The surface this binder covers is a patch of helix and loop where hydrophobic side chains and prolines lie among glutamines. It belongs to an HMA domain-containing protein from a Flavobacteriales bacterium, and the binder is a nanobody. All structures and effects on binding here are computed predictions, not measurements.

Target sequence: MFSRLFHKGVWIALVLCSTVPVAAQEGRHQVQAVVDGVRSPQHAHQAAVLIRQLPGVDMGRVDHNTRNLLLHLDPASPVTQAQLEQVIAPLGMSLRCYRRGPIDGTPFRHLDPRTCGQAPADR

Starting nanobody: EVQLVESGGGLVQAGGSLRLFCAASGFSISSYSMAWLRQAPGKRREWVALILSSGVTVYADSVKDRFTISRDNAKNTVSLQMNSLKPEDTAIYFCARVSSSGQYLWGQGTQVTVSS

Here is the predicted structure of the unmutated complex.
Amino acid sequence: MFSRLFHKGVWIALVLCSTVPVAAQEGRHQVQAVVDGVRSPQHAHQAAVLIRQLPGVDMGRVDHNTRNLLLHLDPASPVTQAQLEQVIAPLGMSLRCYRRGPIDGTPFRHLDPRTCGQAPADR
Amino acid sequence: EVQLVESGGGLVQAGGSLRLFCAASGFSISSYSMAWLRQAPGKRREWVALILSSGVTVYADSVKDRFTISRDNAKNTVSLQMNSLKPEDTAIYFCARVSSSGQYLWGQGTQVTVSS
């Protein structure tokens, strides 16, 4: 885990030690899920603030309108769906259609809260 | 100056218990989430437990039901009660402050050694 060292300008040692290959940018993980129980934009913000405090979370958003959760994680992050749910359950929230995988350059698409958790389709 | 000082580490036999303490200075813990991490020899630092400013707790699977994180905002301290200790729990244990942006600031650590 040396991505911050790249940004801190420790160039000579990192260059000589061979930096993480191109896959480091693709090696980041993304979590998507549908969040039930979000009542307002402020309520969604409260959840996002808490989620970002979990280990290895670099970015976390909860959107009231789309009811989507999106996280960017260190691939070594031990964060699980159960831990996310522990954090947000006191806010009256829960997760559906949780998925985690590497970020591979595919354009982002929101999960549809109406169809998620039933018979998932490509749409 | 913001500081976190861990204490309470030591040598204990497998199956035993220890209680770690973290004294914070230079800020009030009441506004922050606090965490415990650990680092075993030759391994990366791993997350152990998190306690939110609200008091909600989250644990790594390997310590769930054996370890308990708690906070005392009046004393500006965080503690980790460790029960049913195993040799695998041997590590340096670090207390950390967690910012709302997810930045961790940790102290120097305290050694816990669990003998079989």
């Amino acid at each position: 885990m040396f991505s911050r060292l790249f940004h801190k300008g420790v160039w000579i040692a990192l260059v000589l030690c061979s930096t993480v290959p191109v896959a480091a940018q693709e090696g980041r993980h993304q979590v998507q899920a549908v969040v039930d129980g979000v009542r307002s934009p402020q309520h969604a913000h409260q959840a996002a603030v808490l989620i970002r405090q979990l280990p290895g979370v670099d970015m976390g958003r909860v959107d009231h309108n789309t009811r989507n959760l999106l996280l960017h994680l260190d691939p070594a992050s031990p964060v699980t769906q159960a831990q996310l749910e522990q954090v947000i359950a006191p806010l009256g929230m829960s997760l559906r259609c949780y998925r985690r995988g590497p970020i591979d350059g595919t354009p982002f698409r929101h999960l549809d809260p109406r169809t998620c958790g039933q018979a998932p389709a490509d749409r | 100056e913001v500081q976190l000082v861990e204490s309470g580490g030591g040598l204990v036999q497998a199956g035993g218990s220890l209680r770690l303490f973290c004294a914070a200075s230079g800020f009030s813990i009441s506004s922050y989430s606090m965490a415990w991490l650990r680092q075993a020899p030759g391994k990366r630092r791993e997350w152990v437990a998190l306690i939110l400013s609200s008091g909600v707790t989250v644990y790594a699977d390997s310590v769930k039901d054996r370890f308990t994180i708690s906070r005392d905002n009046a004393k500006n301290t965080v503690s980790l009660q460790m029960n049913s200790l195993k040799p695998e729990d041997t590590a340096i244990y670090f207390c950390a402050r967690v910012s709302s942006s997810g930045q961790y600031l940790w102290g120097q650590g305290t050694q816990v050694t669990v003998s079989s």

Numbering runs sequentially along each chain. Every replacement is in the binder, and each design is compared with the reference, the best design so far.

## Design 1

Q: Binder L52 and V58, in CDR2, rest on target L50 and Q83/Q86 respectively, while S99 and S100, in CDR3, graze target Q53 and V49/Q53. If we introduce L52->F + V58->L + S99->N + S100->D, should we expect improvement?

A: Yes, improvement is expected, and this becomes the reference. In a shifted pose, F52 spans target L50, Q53 and V87, L58 meets Q86 and V87, and D100 meets V49, though binder V56 leaves target P90. Larger hydrophobic side chains may fill the interface better, but no single replacement can take the credit.

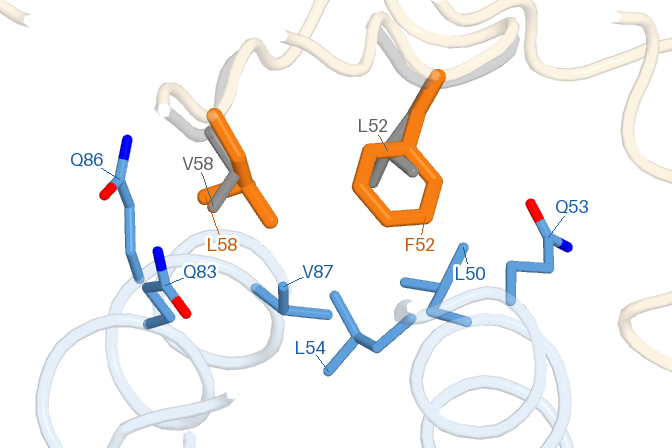
V58->L + L52->F near target L50, Q53, Q86 and V87, with old side chains gray, new ones orange and target residues blue. These views use one predicted model apiece and draw its polar contacts as dashes; the text counts only contacts that most of the models share.

## Design 2

Q: Binder S33, in CDR1, hydrogen-bonds to target Q53, and F52 covers L50, Q53 and V87. Binder N99 and G102 skim target Q53 and R52/Q53. True or false: S33->A + F52->L + N99->I + G102->R changes predicted binding very little.

A: False; predicted binding deteriorates. The pose moves, and R102 forms salt bridges with target D58 and D74. These and other new contacts apparently fail to repay the losses, which include the hydrogen bonds from binder positions 33 and 59.

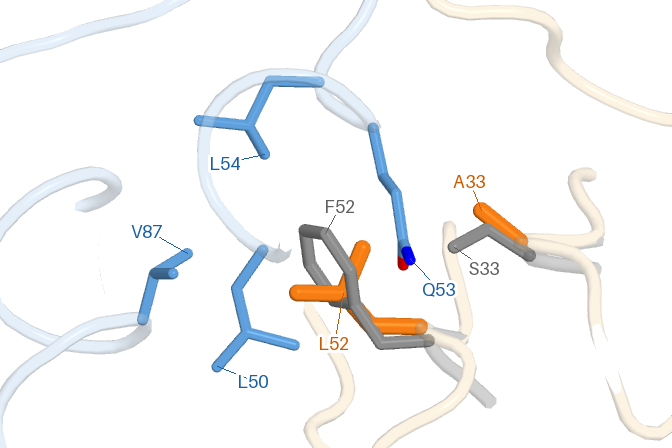
F52->L + S33->A near target L50, Q53 and V87, with the old binder laid onto the new pose.

## Design 3

Q: Binder L58 lies against target Q86 and V87, and Y104, in CDR3, hydrogen-bonds to the backbone of target Q53. Can L58->V + Y104->I be regarded as beneficial?

A: No, it is predicted to be detrimental. V58 meets target P55 and Q83 instead, I104 finds no lasting contact, and binder Y59 loses its backbone bond to target Q83. Isoleucine has no hydroxyl to offer, which may explain part of the decline.

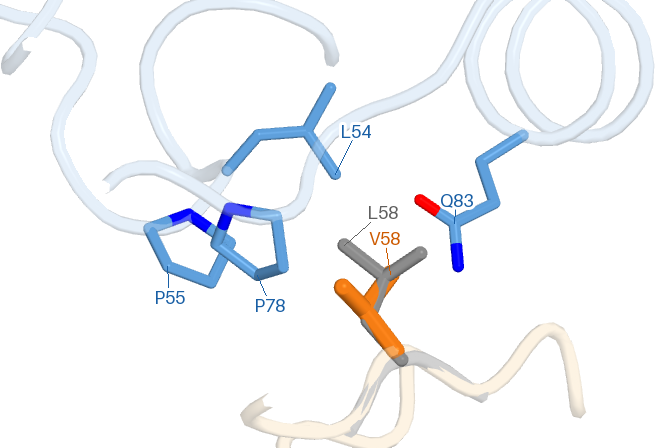
L58->V near target P55, P78 and Q83, with the old binder laid onto the new pose.

## Design 4

Q: Binder S54, in CDR2, has no consistent partner, and S101, in CDR3, brushes target R52. With S54->T + S101->F, is modelled binding tightened or loosened?

A: Tightened, by the look of it, and both replacements carry forward. T54 nestles against target L50 and P90, and binder V56 gains target Q86 and P90. F101 makes no stable contact, so threonine's extra methyl is the likelier cause, though it is not tested alone.

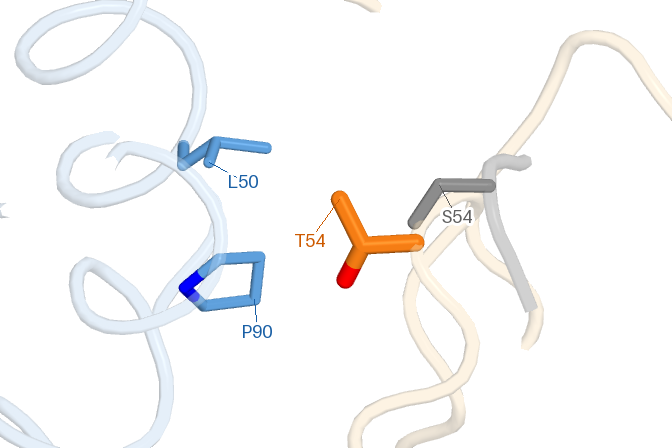
S54->T beside target L50 and P90.

## Design 5

Q: The binder's own L50, in CDR2, lightly touches target Q53, L54 and P55. Is the L50->Y variant predicted to be a stronger binder?

A: No, it is a weaker binder in the model, so the reference stays. Y50 does press on target P55, but the space may suit leucine better than a bulky, polar-tipped ring.

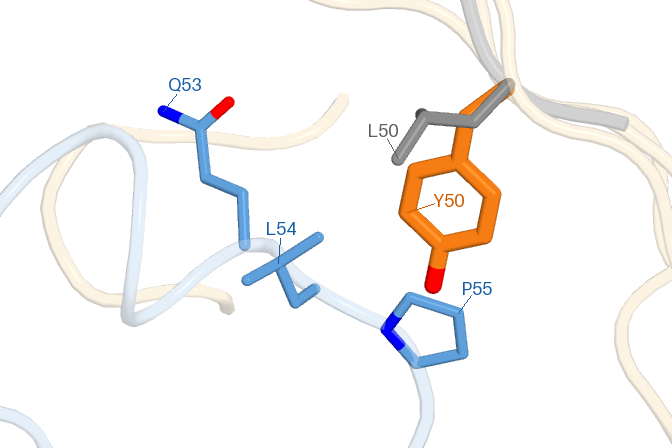
Binder L50->Y beside target Q53, L54 and P55.

## Design 6

Q: Binder L50 skims target Q53 to P55, T54 contacts L50 and P90, V56 contacts Q86 and P90, and D100 contacts V49. How is the L50->E + T54->S + V56->I + D100->S variant predicted to bind?

A: Far more weakly than the reference. No reliable pose emerges, so there are no contacts to read. Placing a charge near target L54 and P55 is one plausible cost.

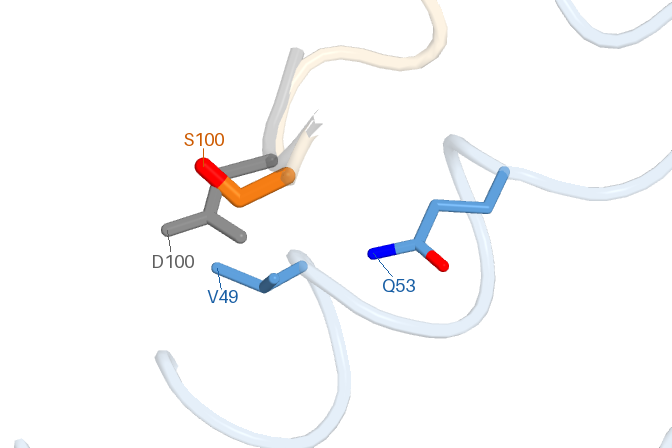
D100->S near target V49 and Q53, with the variant laid onto the earlier pose.

## Design 7

Q: Binder Y59 bonds through its backbone to target Q83, while L50, T54 and D100 keep the partners just described. Should we expect L50->P + T54->S + Y59->L + D100->G to improve the binder?

A: No, expect a steep decline, with no dependable pose. Proline may distort the strand leading into CDR2, although the other three replacements could contribute.

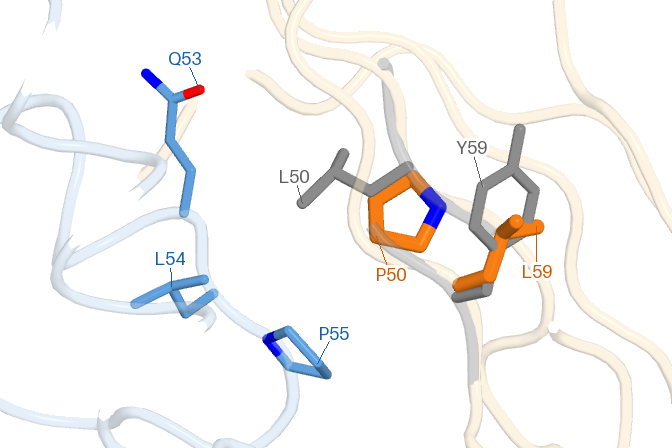
L50->P + Y59->L near target Q53, L54 and P55, with the variant laid onto the earlier pose.

## Design 8

Q: Binder F52 now covers target L50, Q53, L54 and V87. Binder L50 grazes target Q53 to P55, D100 meets V49, and Y104 bonds to Q53. True or false: L50->F + F52->S + D100->K + Y104->L changes predicted binding very little.

A: False; predicted binding deteriorates sharply, and the binder's placement is uncertain. Removing both a broad hydrophobic contact and a hydrogen-bonding hydroxyl could account for this.

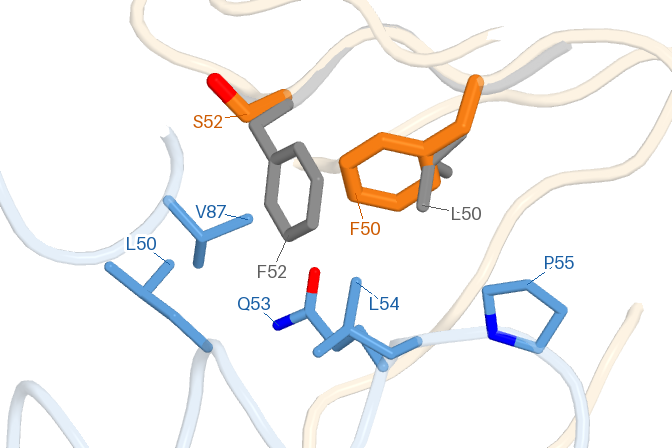
L50->F + F52->S near target L50, L54, P55 and V87, with the variant laid onto the earlier pose.

## Design 9

Q: Binder L58 sits on target Q83 and Q86, beside Y59 and its backbone bond to Q83. Can L58->Y + Y59->W be regarded as beneficial?

A: No, it is predicted to be highly detrimental. W59 keeps the bond, and Y58 adds one to the backbone of target V87. Yet binder T54 and V56 both lose target P90, and V56 loses Q86, suggesting that the larger rings pry CDR2 away.

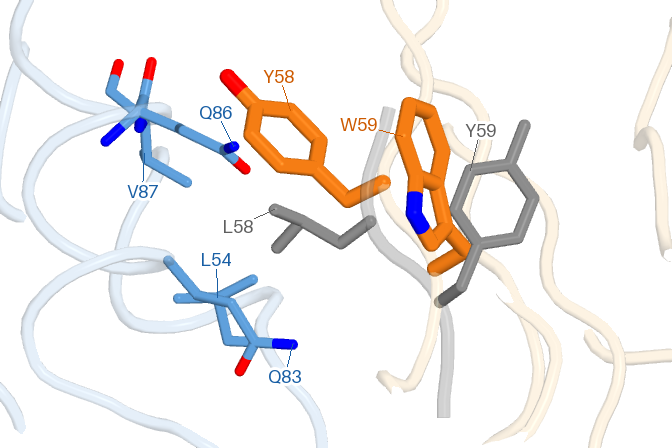
L58->Y + Y59->W near target Q83, Q86 and V87.

## Design 10

Q: Binder F52 spans target L50, Q53, L54 and V87, and V56 rests on Q86 and P90. With F52->I + V56->Y, is modelled binding tightened or loosened?

A: Loosened considerably, it seems. The pose shifts, I52 retains only target V87, and binder L58 leaves target Q86. Y56 hydrogen-bonds to that glutamine, but this probably cannot replace the lost hydrophobic coverage.

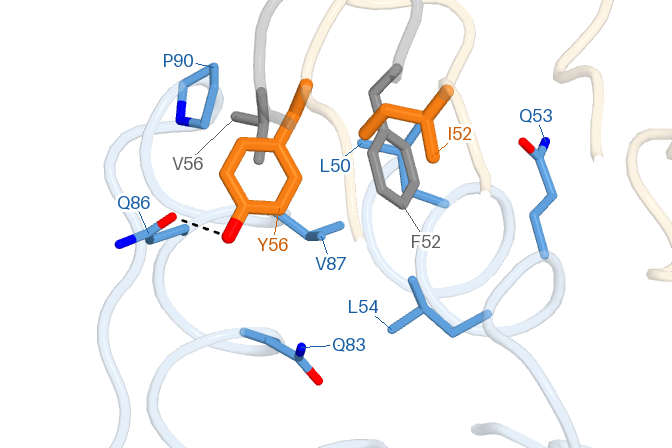
V56->Y + F52->I near target L50, Q86, V87 and P90.

## Design 11

Q: Binder S33 hydrogen-bonds to target Q53, which binder L50 also brushes. Is the S33->N + L50->V variant predicted to be stronger?

A: No, it is predicted to be much weaker and has no convincing pose. Asparagine may crowd target Q53, or valine may leave a gap.

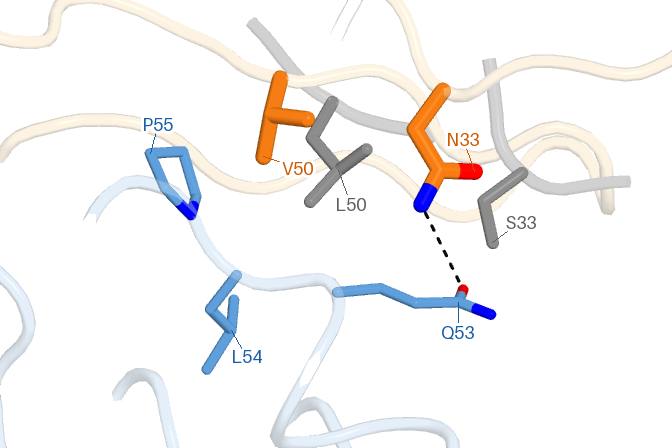
L50->V + S33->N near target Q53, L54 and P55.

## Design 12

Q: Binder F52 covers target L50, Q53, L54 and V87, while T57, in CDR2, scarcely reaches Q86. How is the F52->Y + T57->H variant predicted to bind?

A: About as the reference does, and it is not kept. Y52 preserves most of the ring's contacts and bonds to the backbone of target L50, while H57 makes a backbone bond to target Q86. Binder T54 and V56 lose target P90, and V56 loses Q86, so gains and losses may cancel.

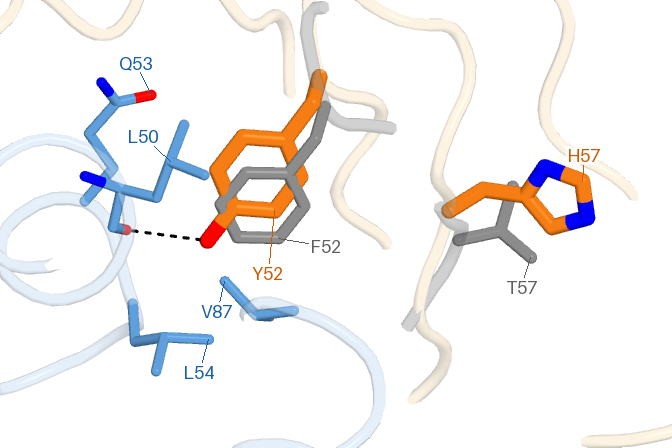
F52->Y + T57->H near target L50, Q53, L54 and V87.

## Design 13

Q: Binder S33 bonds to target Q53, and binder L50 skims Q53 to P55. If we introduce S33->E + L50->I, should we expect improvement?

A: No, expect a large decline, without a trustworthy pose. Glutamate may be too long for serine's place, or isoleucine's branching may fit poorly.

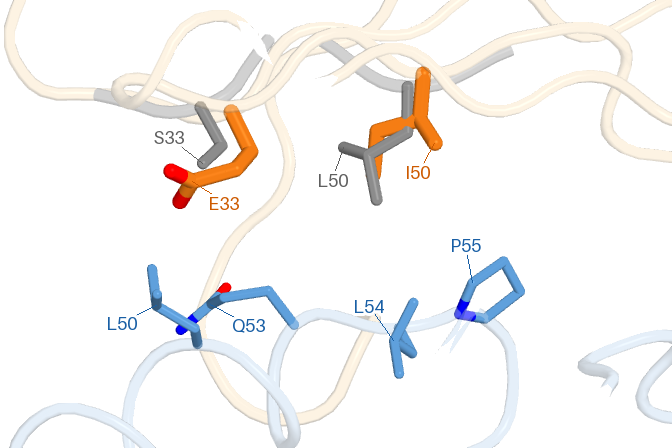
S33->E + L50->I near target Q53, L54 and P55.

## Design 14

Q: Binder T57 makes only glancing contact with target Q86. True or false: T57->I changes predicted binding very little.

A: False; predicted binding improves, and this becomes the reference. I57 is just as marginal a neighbour of target Q86, so the contacts do not explain the gain.

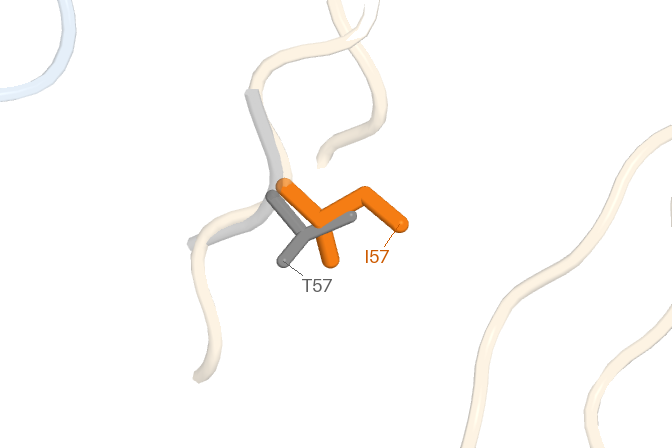
T57->I, with no target residue close enough to draw.

## Design 15

Q: Binder F52 lies on target L50, L54 and V87, and V56 on Q86 and P90. Binder N99 grazes target Q53, and D100 meets V49. Can F52->V + V56->W + N99->Q + D100->L be regarded as beneficial?

A: No, it is predicted to be severely detrimental, and the pose is unresolved. As in design 10, shrinking position 52 while enlarging 56 may spoil the fit of CDR2.

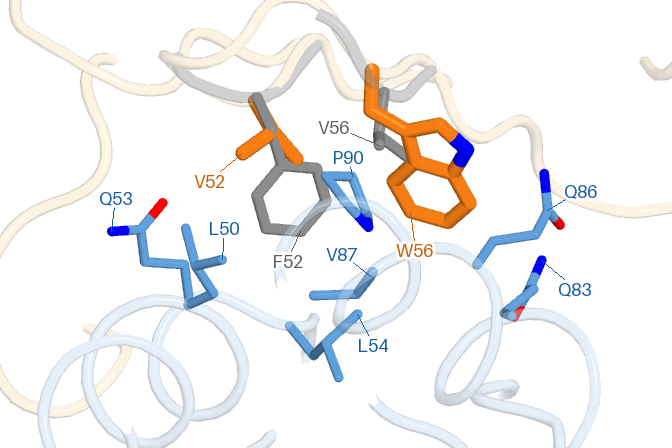
V56->W + F52->V near target L50, Q86, V87 and P90, with the variant laid onto the earlier pose.

## Design 16

Q: Binder S31, in CDR1, has no regular contact with the target. With S31->D, is modelled binding tightened or loosened?

A: Seemingly neither, and the reference stays. D31 also lacks a partner, which probably leaves its charge with little to affect.

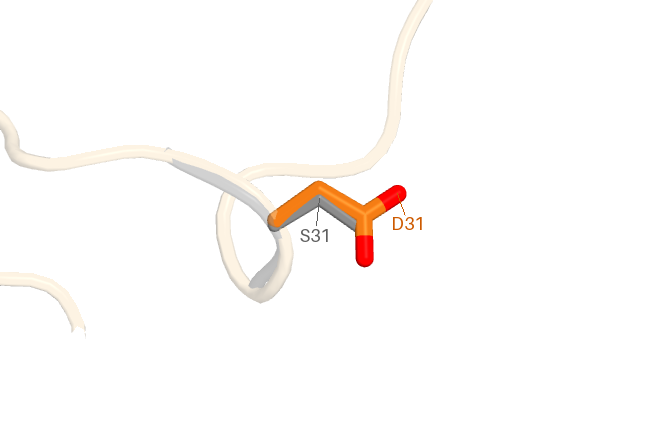
S31->D, with no target residue close enough to draw.

## What this target wants

The best design is design 14, carrying L52->F + S54->T + T57->I + V58->L + S99->N + S100->D + S101->F. It is predicted to bind far better than the start, with a confidently modelled interface.

Final sequence: EVQLVESGGGLVQAGGSLRLFCAASGFSISSYSMAWLRQAPGKRREWVALIFSTGVILYADSVKDRFTISRDNAKNTVSLQMNSLKPEDTAIYFCARVNDFGQYLWGQGTQVTVSS

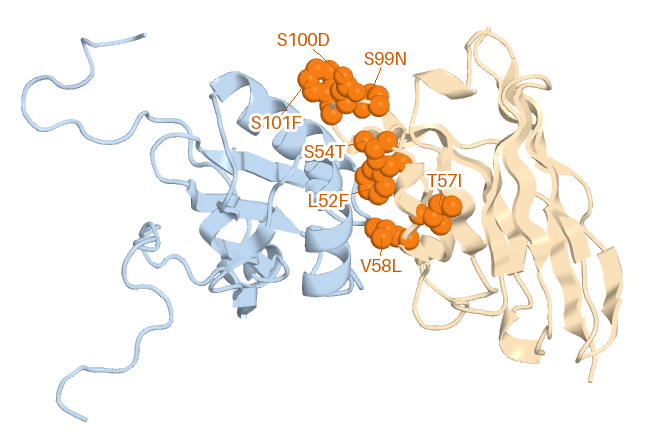
The whole final complex, with the target pale blue, the binder pale orange and side chains that differ from the start as orange spheres.

The predictions favor an aromatic ring at binder position 52, over target L50, L54 and V87, with modestly sized neighbours: T54 on target L50, V56 on Q86 and P90, and L58 on Q83 and Q86. They also favor isoleucine at 57, for reasons unclear. Binder framework W47 covers target P55 and P78.

Around target Q53, the favored designs keep the hydroxyls of binder S33 and Y104 for hydrogen bonds and V98 for packing. Binder D100 rests on target V49, and the backbone bond between binder Y59 and target Q83 persists.

The predictions disfavor replacing binder L50, shrinking position 52, and putting large rings at 56 or 58, although most of that evidence comes from combined replacements. New hydrogen bonds or salt bridges bring no predicted gain here when existing packing is lost along the way.